The target is a 2Fe-2S ferredoxin-type domain-containing protein.

Target sequence (residues named without a prefix): MFATPPAEIFEPYERLIPIEVLGRVVYVPENNVILRGFQFLDMEGISYGDFCWNGDCTNCQIRYFRPGEDRERPALSCRIRVREGMRIVGLSPHIRLRCLSGSEPPSSLTAASG

Starting antibody Fv (heavy chain H: and light chain L:, each numbered sequentially): VH: QVQLVQSGAEVKKPGASVKVSCKASGYTFTDYYINWMRQAPGQGLEWMGWIYTKSGSTTYADKFQGRVTFTLDTSISTAYMELSRLRSDDTAVYYCARENQRRGLIFDYWGQGTLVTVSS VL: DVVMTQSPLSLPVTLGQPASISCRSSQSLLVYDGNNLLHWYLQKPGQSPQLLIYLASKRASGVPDRFSGSGSGTDFTLKISRVEAEDVGVYYCMQILIRPATFGQGTKLEIK

Folding the sequences together gives this model.
Amino acid sequence: MFATPPAEIFEPYERLIPIEVLGRVVYVPENNVILRGFQFLDMEGISYGDFCWNGDCTNCQIRYFRPGEDRERPALSCRIRVREGMRIVGLSPHIRLRCLSGSEPPSSLTAASG
Amino acid sequence: QVQLVQSGAEVKKPGASVKVSCKASGYTFTDYYINWMRQAPGQGLEWMGWIYTKSGSTTYADKFQGRVTFTLDTSISTAYMELSRLRSDDTAVYYCARENQRRGLIFDYWGQGTLVTVSS
Amino acid sequence: DVVMTQSPLSLPVTLGQPASISCRSSQSLLVYDGNNLLHWYLQKPGQSPQLLIYLASKRASGVPDRFSGSGSGTDFTLKISRVEAEDVGVYYCMQILIRPATFGQGTKLEIK
């Protein structure tokens, strides 16, 4: 569906779906865990981050609301799949998303561009 | 094949409201978000917000929060934009557009535009 | 908000000559798979905007190959290798990866 196929580390997806992160709506691949969605938005920041990707550490911890619910929940973003309309209201300090900082240096990530 | 047809031009006085329709055909209406843009005479494009056609959930640009309302009638595949408390700087061509999440988040089809003129 | 800045805002061009339009975003639009979620629209006089280039470099269906897009991250360029009379209009770059969706100010291309 996209110009290039997704990388093998992503579960297959066809749509980019909206979620809210710290008050901003961003688009991430469906059918993937939240931390993978953050990796989609900031490959370098997440790929070189201090994450175990298996739930053993808490560095990927977030706080969020499921779609249509008003109860805030903790979760490990490496274990919880994205849902269209979910709202992430807290990020571990280990999660740094340059797209949410308001300004960014130019990106040089070219390895995934096939 | 895919078409978005908007309602005709409107002339309104300051303080009134306007409701613009956008009728979709040629595709499954509830599979795509509808976005609304406007363009004042001689100016660029400005995003007003979107509506998720499956749920009716809306997001409005901050500038329009409290004055704009998006609604749907899915039985006739139609989206509506209502702008209230009109003022002369709301004079613009208003567009609806289909958001395609499968082709990199593009607006692949646009309505023909609806001119709204606000004058005393 | 992601600010999209175009230059020039007015572009008079002689028929048959090349044209180049720049767009800068205040945040990177590069995503994991190497795609840049930056799109170009052309609004011909009296018409709705129409998709011209998507994902920074891909031509939409029916767009002549004299149009090309390039760039990555925050800096993008639209080029027309040989301007035709039908290319007159206003060119916009756009992103919606991060809400609100934002457009550049537009570049008005005219034949001089």
């Amino acid at each position: 569906m996209f110009a290039t196929p997704p990388a093998e580390i992503f579960e297959p997806y066809e749509r980019l779906i909206p979620i809210e992160v710290l008050g901003r709506v961003v688009y991430v691949p469906e059918n993937n865990v939240i931390l993978r969605g953050f990796q989609f938005l900031d490959m370098e920041g997440i790929s070189y981050g201090d994450f175990c990707w298996n739930g053993d550490c808490t560095n990927c911890q977030i706080r969020y609301f499921r779609p249509g619910e008003d109860r805030e929940r903790p979760a490990l973003s490496c274990r919880i799949r994205v849902r269209e309309g979910m709202r992430i209201v807290g990020l571990s300090p280990h999660i740094r998303l340059r797209c949410l900082s308001g300004s960014e240096p130019p990106s040089s990530l070219t390895a995934a561009s096939g | 094949q895919v078409q978005l047809v908007q309602s005709g031009a409107e002339v309104k006085k300051p303080g009134a409201s306007v409701k613009v329709s956008c009728k979709a055909s040629g595709y499954t209406f509830t599979d795509y978000y509808i976005n609304w843009m406007r363009q004042a005479p001689g100016q660029g494009l400005e995003w007003m917000g979107w509506i998720y056609t499956k749920s009716g959930s809306t997001t409005y640009a901050d500038k329009f929060q409290g004055r704009v309302t998006f609604t749907l009638d899915t039985s006739i595949s139609t989206a509506y934009m209502e702008l209230s408390r009109l003022r002369s700087d709301d004079t613009a061509v208003y567009y609806c557009a289909r958001e395609n999440q499968r082709r990199g988040l593009i607006f692949d089809y646009w309505g023909q535009g609806t001119l709204v003129t606000v004058s005393s | 908000d992601v600010v999209m800045t175009q230059s020039p805002l007015s572009l008079p061009v002689t028929l048959g000559q090349p044209a180049s339009i720049s767009c800068r975003s205040s945040q990177s639009l590069l995503v994991y798979d190497g795609n840049n979620l930056l799109h170009w629209y052309l609004q011909k006089p009296g018409q709705s905007p129409q998709l011209l280039i998507y994902l920074a470099s891909k031509r939409a269906s029916g767009v002549p190959d004299r149009f090309s897009g390039s760039g990555s991250g925050t800096d993008f360029t639209l080029k027309i290798s040989r301007v035709e009379a039908e290319d007159v209009g206003v060119y916009y770059c756009m992103q919606i990866l991060i809400r609100p969706a934002t457009f550049g100010q537009g570049t008005k291309l005219e034949i001089k």

All structures and effects on binding described here are computed predictions, not laboratory measurements.

## Round 1: H:Y33 and L:S28

The first substitutions are H:Y33->T and L:S28->N. H:Y33 rests against P18 and hydrogen-bonds to E84 of the target, while L:S28 has no consistent contact. Predicted binding is far worse than for the starting design, which remains the current lead. No reliable complex emerges. Threonine may be too short to reach the tyrosine's partners, though the two substitutions cannot be judged separately.

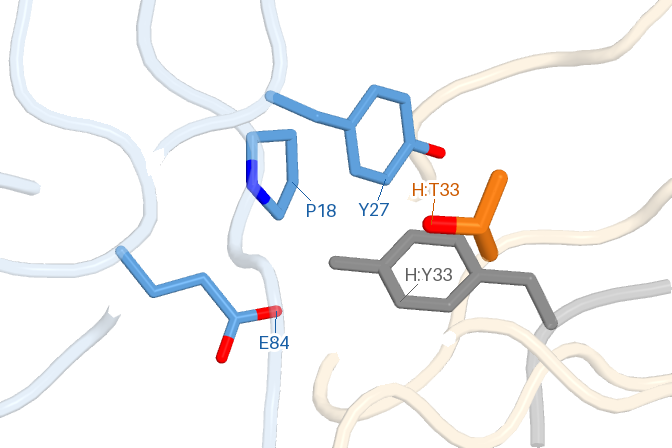
H:Y33->T is shown near P18, Y27 and E84, with the old side chain gray, the new one orange and target residues blue. In every panel, a dashed line is a polar contact in that particular model; the description keeps to bonds found in a majority of the models.

## Round 2: L:D33 and L:G34

In CDR-L1, L:D33->N alters a residue that grazes T4 and Y13, and L:G34->Y enlarges one with no regular target partner. The predicted outcome is a steep decline in binding. The variant cannot be placed with confidence, and such faint original contacts do not explain the loss.

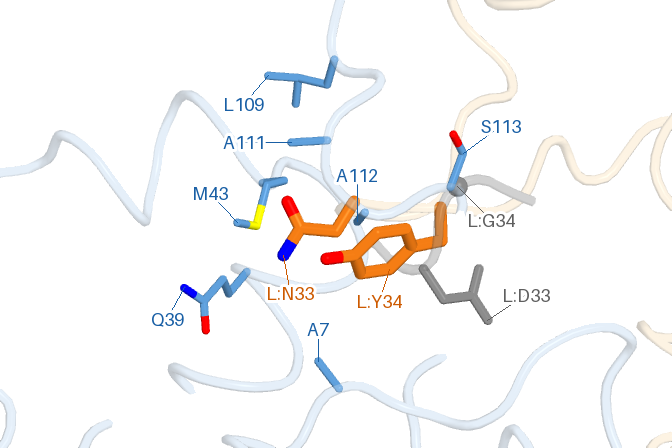
L:D33->N and L:G34->Y are laid onto the earlier design's pose, near A7, Q39 and M43.

## Round 3: H:Y33 and L:Y32

H:Y33->G removes the side chain that meets P18 and E84. L:Y32->L replaces a ring lying against I9, F10, F40 and M43, at a position whose backbone hydrogen-bonds to that of F40. This variant is predicted to underperform the current lead. Its binding geometry is uncertain, but a cost for losing H:Y33 would agree with round 1.

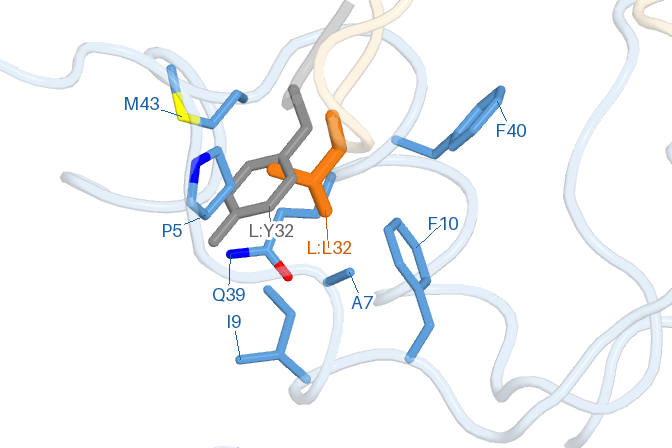
L:Y32->L is shown among I9, F10, F40 and M43.

## Round 4: L:R99

L:R99->S shortens a CDR-L3 residue that touches V25 and Y27, hydrogen-bonds to Y27 and pairs its backbone with that of V25. The takeaway is that predicted binding improves greatly, and this variant becomes the current lead.

Serine keeps the backbone bond and packing at V25 but gives up Y27. The antibody shifts, so that H:W50 now lies against P18 and hydrogen-bonds to Y27, while H:R102 settles against E14. The long, charged arginine probably obstructs this arrangement: a residue can make plausible contacts of its own and still hold back the wider interface.

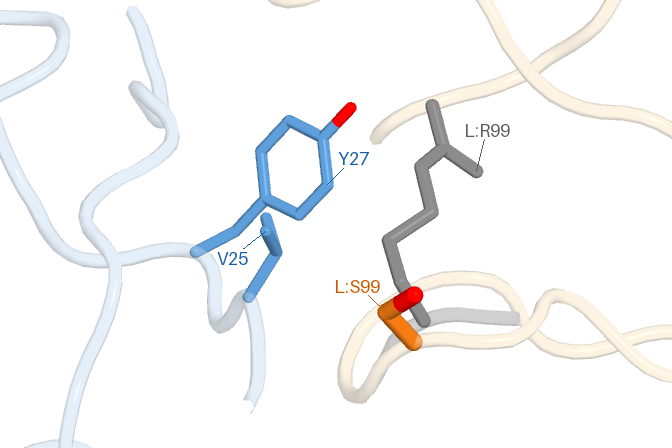
L:R99->S is shown beside V25 and Y27.

## Round 5: L:G34 and L:L97

L:G34->V is paired with L:L97->D. The glycine has no lasting target contact, whereas the leucine touches Y27 and L41 and shares a backbone hydrogen bond with Y27. The pair leaves the predicted hold on the target much looser, with no dependable placement. Putting a carboxylate in a nonpolar site is a likely penalty, although valine could also strain a loop that needs glycine.

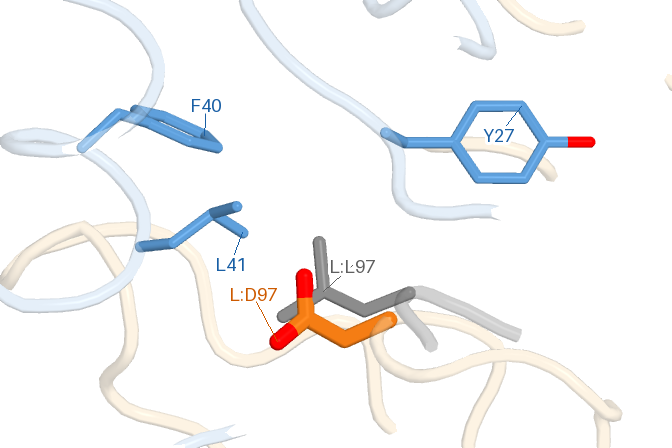
L:L97->D is laid onto the earlier design's pose, beside Y27, F40 and L41.

## Round 6: H:Y52 and L:S99

H:Y52->N replaces a ring resting on E84, and L:S99->I enlarges the residue at V25. Against the current lead, predicted binding is better, and both substitutions are carried forward.

H:N52 hydrogen-bonds to E84, as suits an amide facing a carboxylate. L:I99 preserves the V25 interactions and adds packing against Y27, plausibly supplying nonpolar surface without arginine's length or charge. Either change could account for the gain.

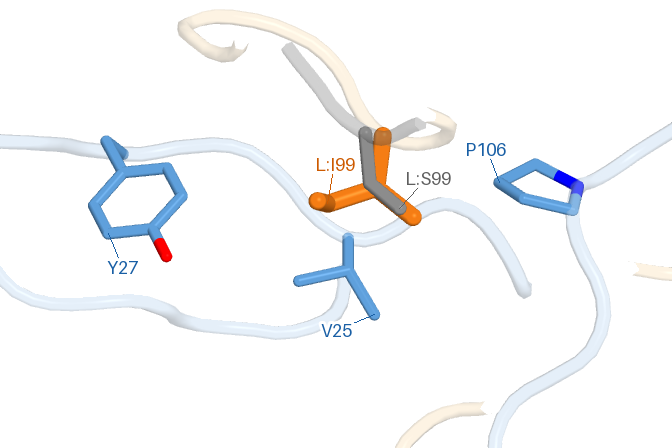
L:S99->I is shown with V25, Y27 and P106.

## Round 7: H:Y33 and L:I99

H:Y33->K changes the tyrosine at P18 and E84, while L:I99->W changes the isoleucine at V25 and Y27. The computed outcome is a large decline in binding, and the complex is poorly defined. Lysine could in principle pair with E84 but lacks a flat ring for P18, and tryptophan may overfill its site.

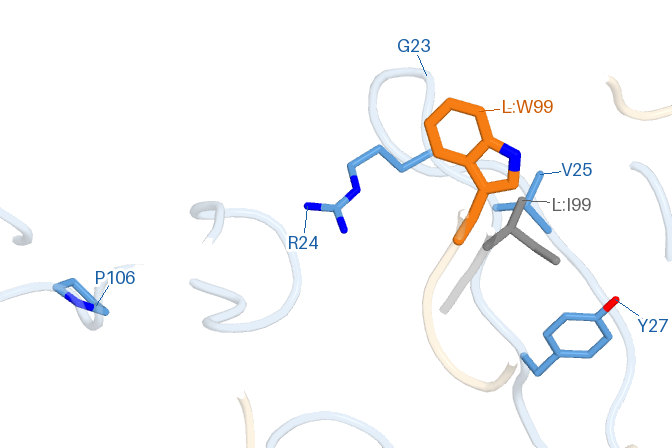
L:I99->W is shown near R24, V25 and Y27.

## Round 8: H:I51 and H:Q101

H:I51->E accompanies H:Q101->Y. H:I51 makes no sustained target contact. H:Q101, in CDR-H3, lies against R15 and Y27, hydrogen-bonds to R15 and pairs backbones with L16. The variant is expected to bind far less well than the current lead. No trustworthy geometry is available, but tyrosine may fit poorly in place of the slender amide, or glutamate may disturb the antibody's own packing.

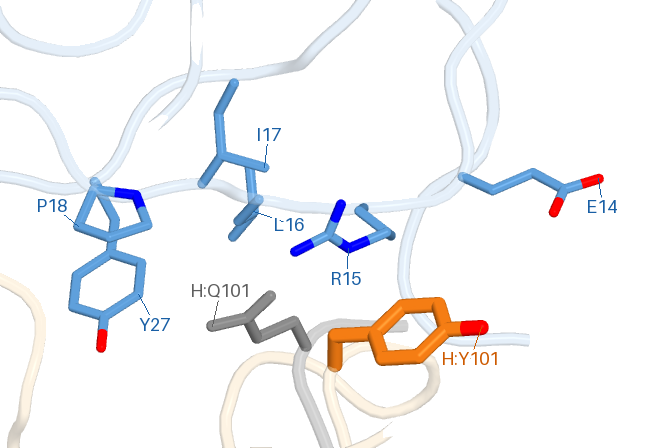
H:Q101->Y is laid onto the earlier design's pose, near R15, L16 and Y27.

## Round 9: L:Y32 and L:I98

L:Y32->G removes a ring that now touches P6, I9, F10, Q39, F40 and M43. L:I98->F enlarges a side chain lying on R24 and V26. The upshot is that predicted binding improves, and both substitutions join the current lead.

L:G32 retains the backbone hydrogen bond to F40, and L:F98 reaches C99 as well as R24 and V26. L:D33 gains packing against A7 and F10, while L:L97 loses L41. Glycine may let CDR-L1 settle differently, or the phenylalanine may simply outweigh the loss of the tyrosine.

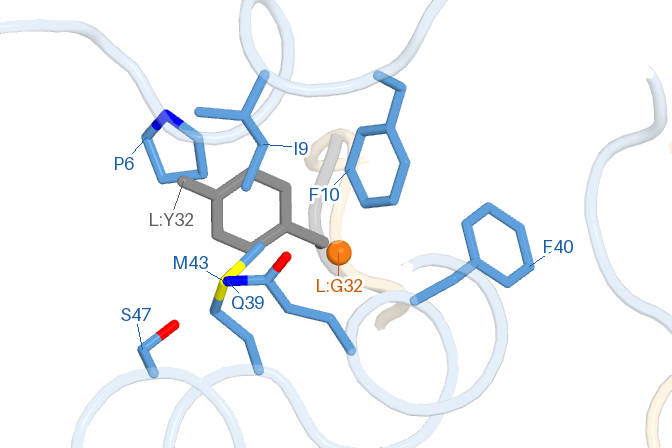
L:Y32->G is shown with P6, I9, F10, Q39, F40 and M43.

## Round 10: H:E99 and L:I99

H:E99->Y and L:I99->Y both alter neighbors of Y27. The glutamate touches and hydrogen-bonds to it, and the isoleucine spans it and V25. Together they leave the modelled hold far looser. The antibody finds no convincing position, perhaps because the added rings crowd Y27.

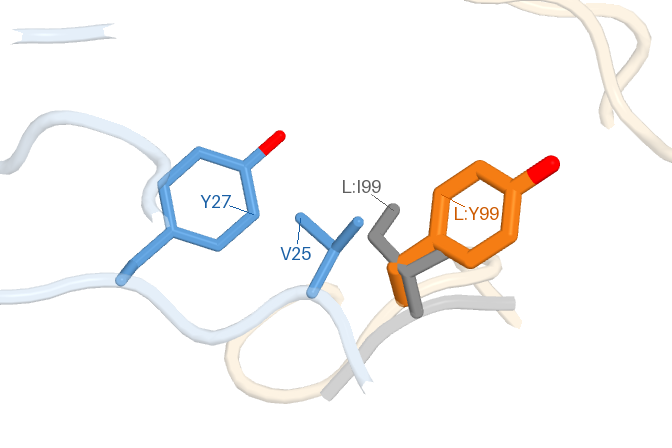
L:I99->Y is shown beside V25 and Y27.

## Round 11: H:E99 and H:Q101

H:E99->M and H:Q101->F replace side chains that hydrogen-bond to Y27 and R15, respectively. Relative to the current lead, predicted binding is far worse, and the binding mode is unresolved. Neither replacement offers an equivalent polar group, which suggests that this patch needs more than hydrophobic coverage.

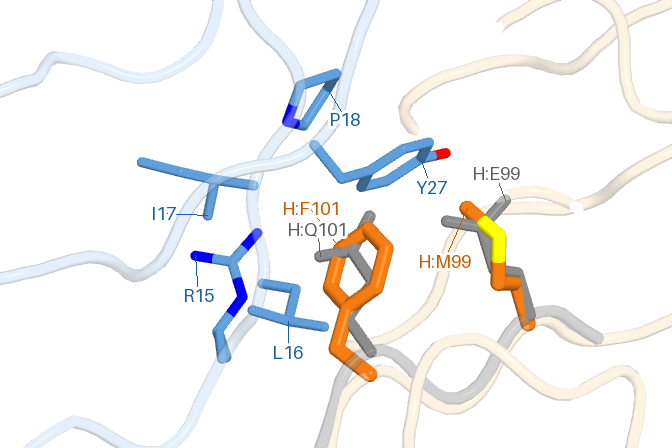
H:Q101->F and H:E99->M are laid onto the earlier design's pose, near R15, L16 and Y27.

## Round 12: H:E99 and L:D33

H:E99->D shortens the acid bonded to Y27. L:D33->Q replaces a residue that meets A7 and F10 and hydrogen-bonds to Y13. The predicted result is a sharp decline in binding.

The antibody shifts, H:D99 only brushes Y27, and H:Q101 loses its packing there. L:Q33 retains only F10. Preserving charge at H:99 appears insufficient without glutamate's reach, though the light-chain losses may also contribute.

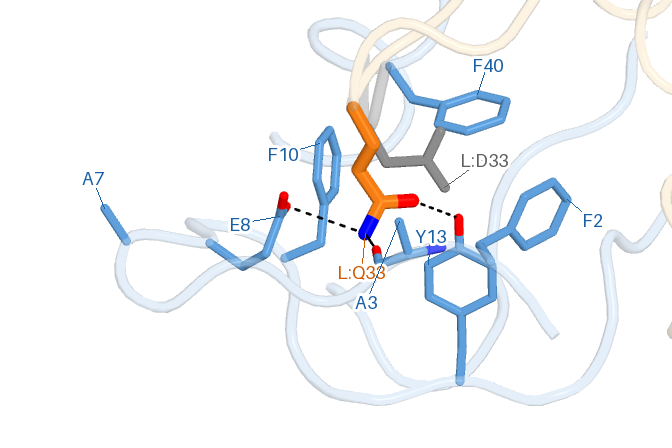
L:D33->Q is shown near A7, F10 and Y13.

## Round 13: L:I96

L:I96->W enlarges a residue that only skims Y27. The variant falls far short of the current lead in predicted binding.

Tryptophan does press against Y27, but L:L97 loses both its packing and its backbone hydrogen bond there, and L:Q27 loses its bond to the C99 backbone. The bulky ring seems to gain its contact by displacing more valuable ones.

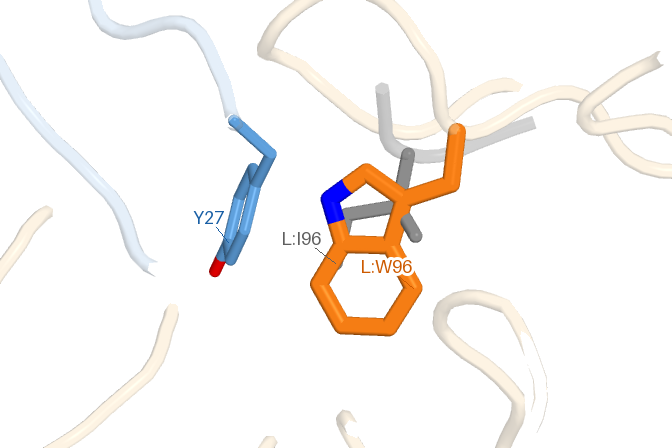
L:I96->W is shown beside Y27.

## Round 14: L:Q27

L:Q27->W replaces a glutamine that hydrogen-bonds to R24 and the C99 backbone. Here predicted binding holds roughly steady, and the current lead is unchanged. Tryptophan lies against R98, C99 and S103, and L:L97 regains L41. The new packing apparently offsets the lost hydrogen bonds.

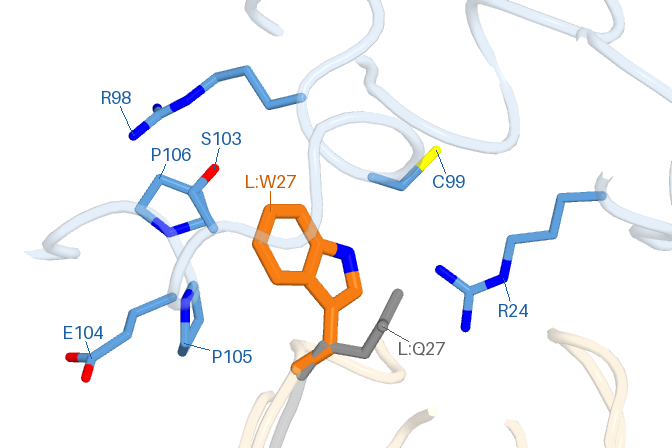
L:Q27->W is shown with R24, R98, C99 and S103.

## Round 15: H:T59

H:T59->V exchanges a hydroxyl for a methyl group in a CDR-H2 residue that scarcely reaches V25. It leaves the predicted hold about as it was and is not retained. Valine makes no persistent target contact, so there is probably little to gain or lose from this swap.

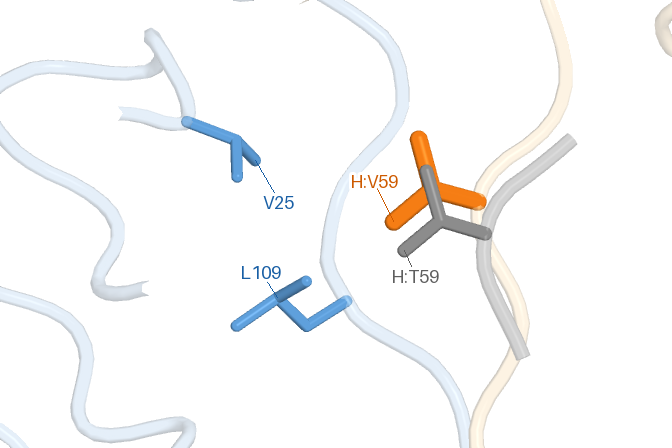
H:T59->V is shown near V25 and L109.

## Round 16: H:Q101 and L:V31

H:Q101->R changes the glutamine at R15, L16 and Y27, and L:V31->N changes a valine resting on F40. Compared with the current lead, computed binding is far worse.

In a shifted complex, H:R101 keeps the L16 backbone bond and Y27 packing and forms a salt bridge with E84. However, it puts positive charge beside R15 in place of a hydrogen bond, and H:R102 loses its packing against E14. L:N31 still touches F40. Repulsion may outweigh the salt bridge, and a polar amide may suit F40 less well than valine.

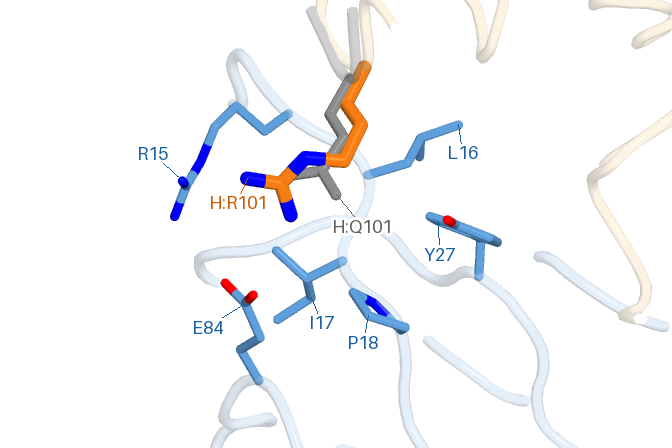
H:Q101->R is shown with R15, L16, Y27 and E84.

## Round 17: H:Q101 and L:V31

H:Q101->Y replaces the amide bonded to R15, this time alongside L:V31->I, a modest enlargement next to F40. The expected outcome is a large decline in binding, with no well-defined complex. Tyrosine is the likelier cause, since it also features in round 8, although it is never tested alone.

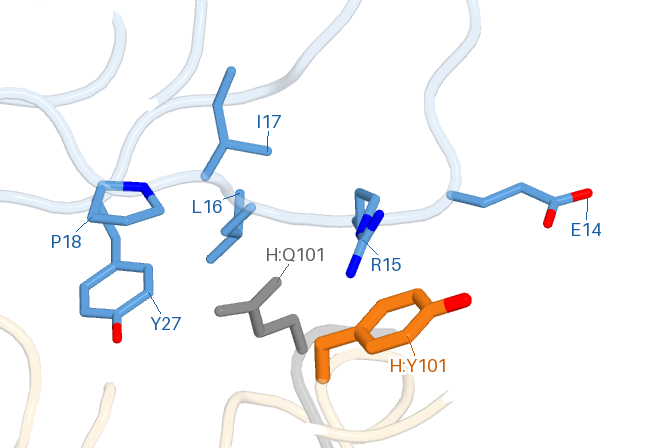
H:Q101->Y is shown near R15, L16 and Y27.

## What the target wants from a binder

The best design overall is the lead from round 9. It carries H:Y52->N, L:Y32->G, L:I98->F and L:R99->I, and is predicted to bind far better than the starting antibody.

Final sequence: VH: QVQLVQSGAEVKKPGASVKVSCKASGYTFTDYYINWMRQAPGQGLEWMGWINTKSGSTTYADKFQGRVTFTLDTSISTAYMELSRLRSDDTAVYYCARENQRRGLIFDYWGQGTLVTVSS VL: DVVMTQSPLSLPVTLGQPASISCRSSQSLLVGDGNNLLHWYLQKPGQSPQLLIYLASKRASGVPDRFSGSGSGTDFTLKISRVEAEDVGVYYCMQILFIPATFGQGTKLEIK

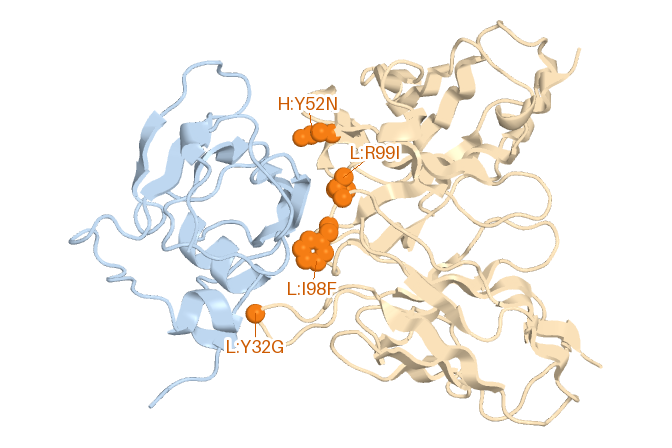
The final complex is shown with the target pale blue, the binder pale orange and the side chains that differ from the start as orange spheres.

The predictions favor a close fit around the target strand from R24 to Y27. CDR-L3 pairs its backbone with this strand at L:97 and L:99, and covers it with nonpolar side chains: leucine at L:97, phenylalanine at L:98 and a moderately sized residue, such as isoleucine, at L:99.

On the heavy chain, they favor polar groups of suitable reach: glutamate at H:99 for Y27, neutral glutamine at H:101 for R15, and hydrogen-bond donors at H:33 and H:52 for E84. The rings of H:Y33 and H:W50 cover P18, H:L105 lies against L16 and Y27, and H:R102 forms a salt bridge with E14. In CDR-L1, L:V31 meets F40, glycine suffices for the backbone bond at L:32, and L:D33 engages A7, F10 and Y13. L:27 and H:59 each tolerate the substitution tried.

The predictions most clearly disfavor arginine at L:99 and tryptophan at L:96. Paired substitutions also argue, less directly, against aromatic rings at L:99 or H:101, positive charge at H:101, an acid at L:97, and replacing H:Y33, H:E99 or L:G34. Added packing is favored where it leaves the backbone pairing and the hydrogen bonds around Y27 intact.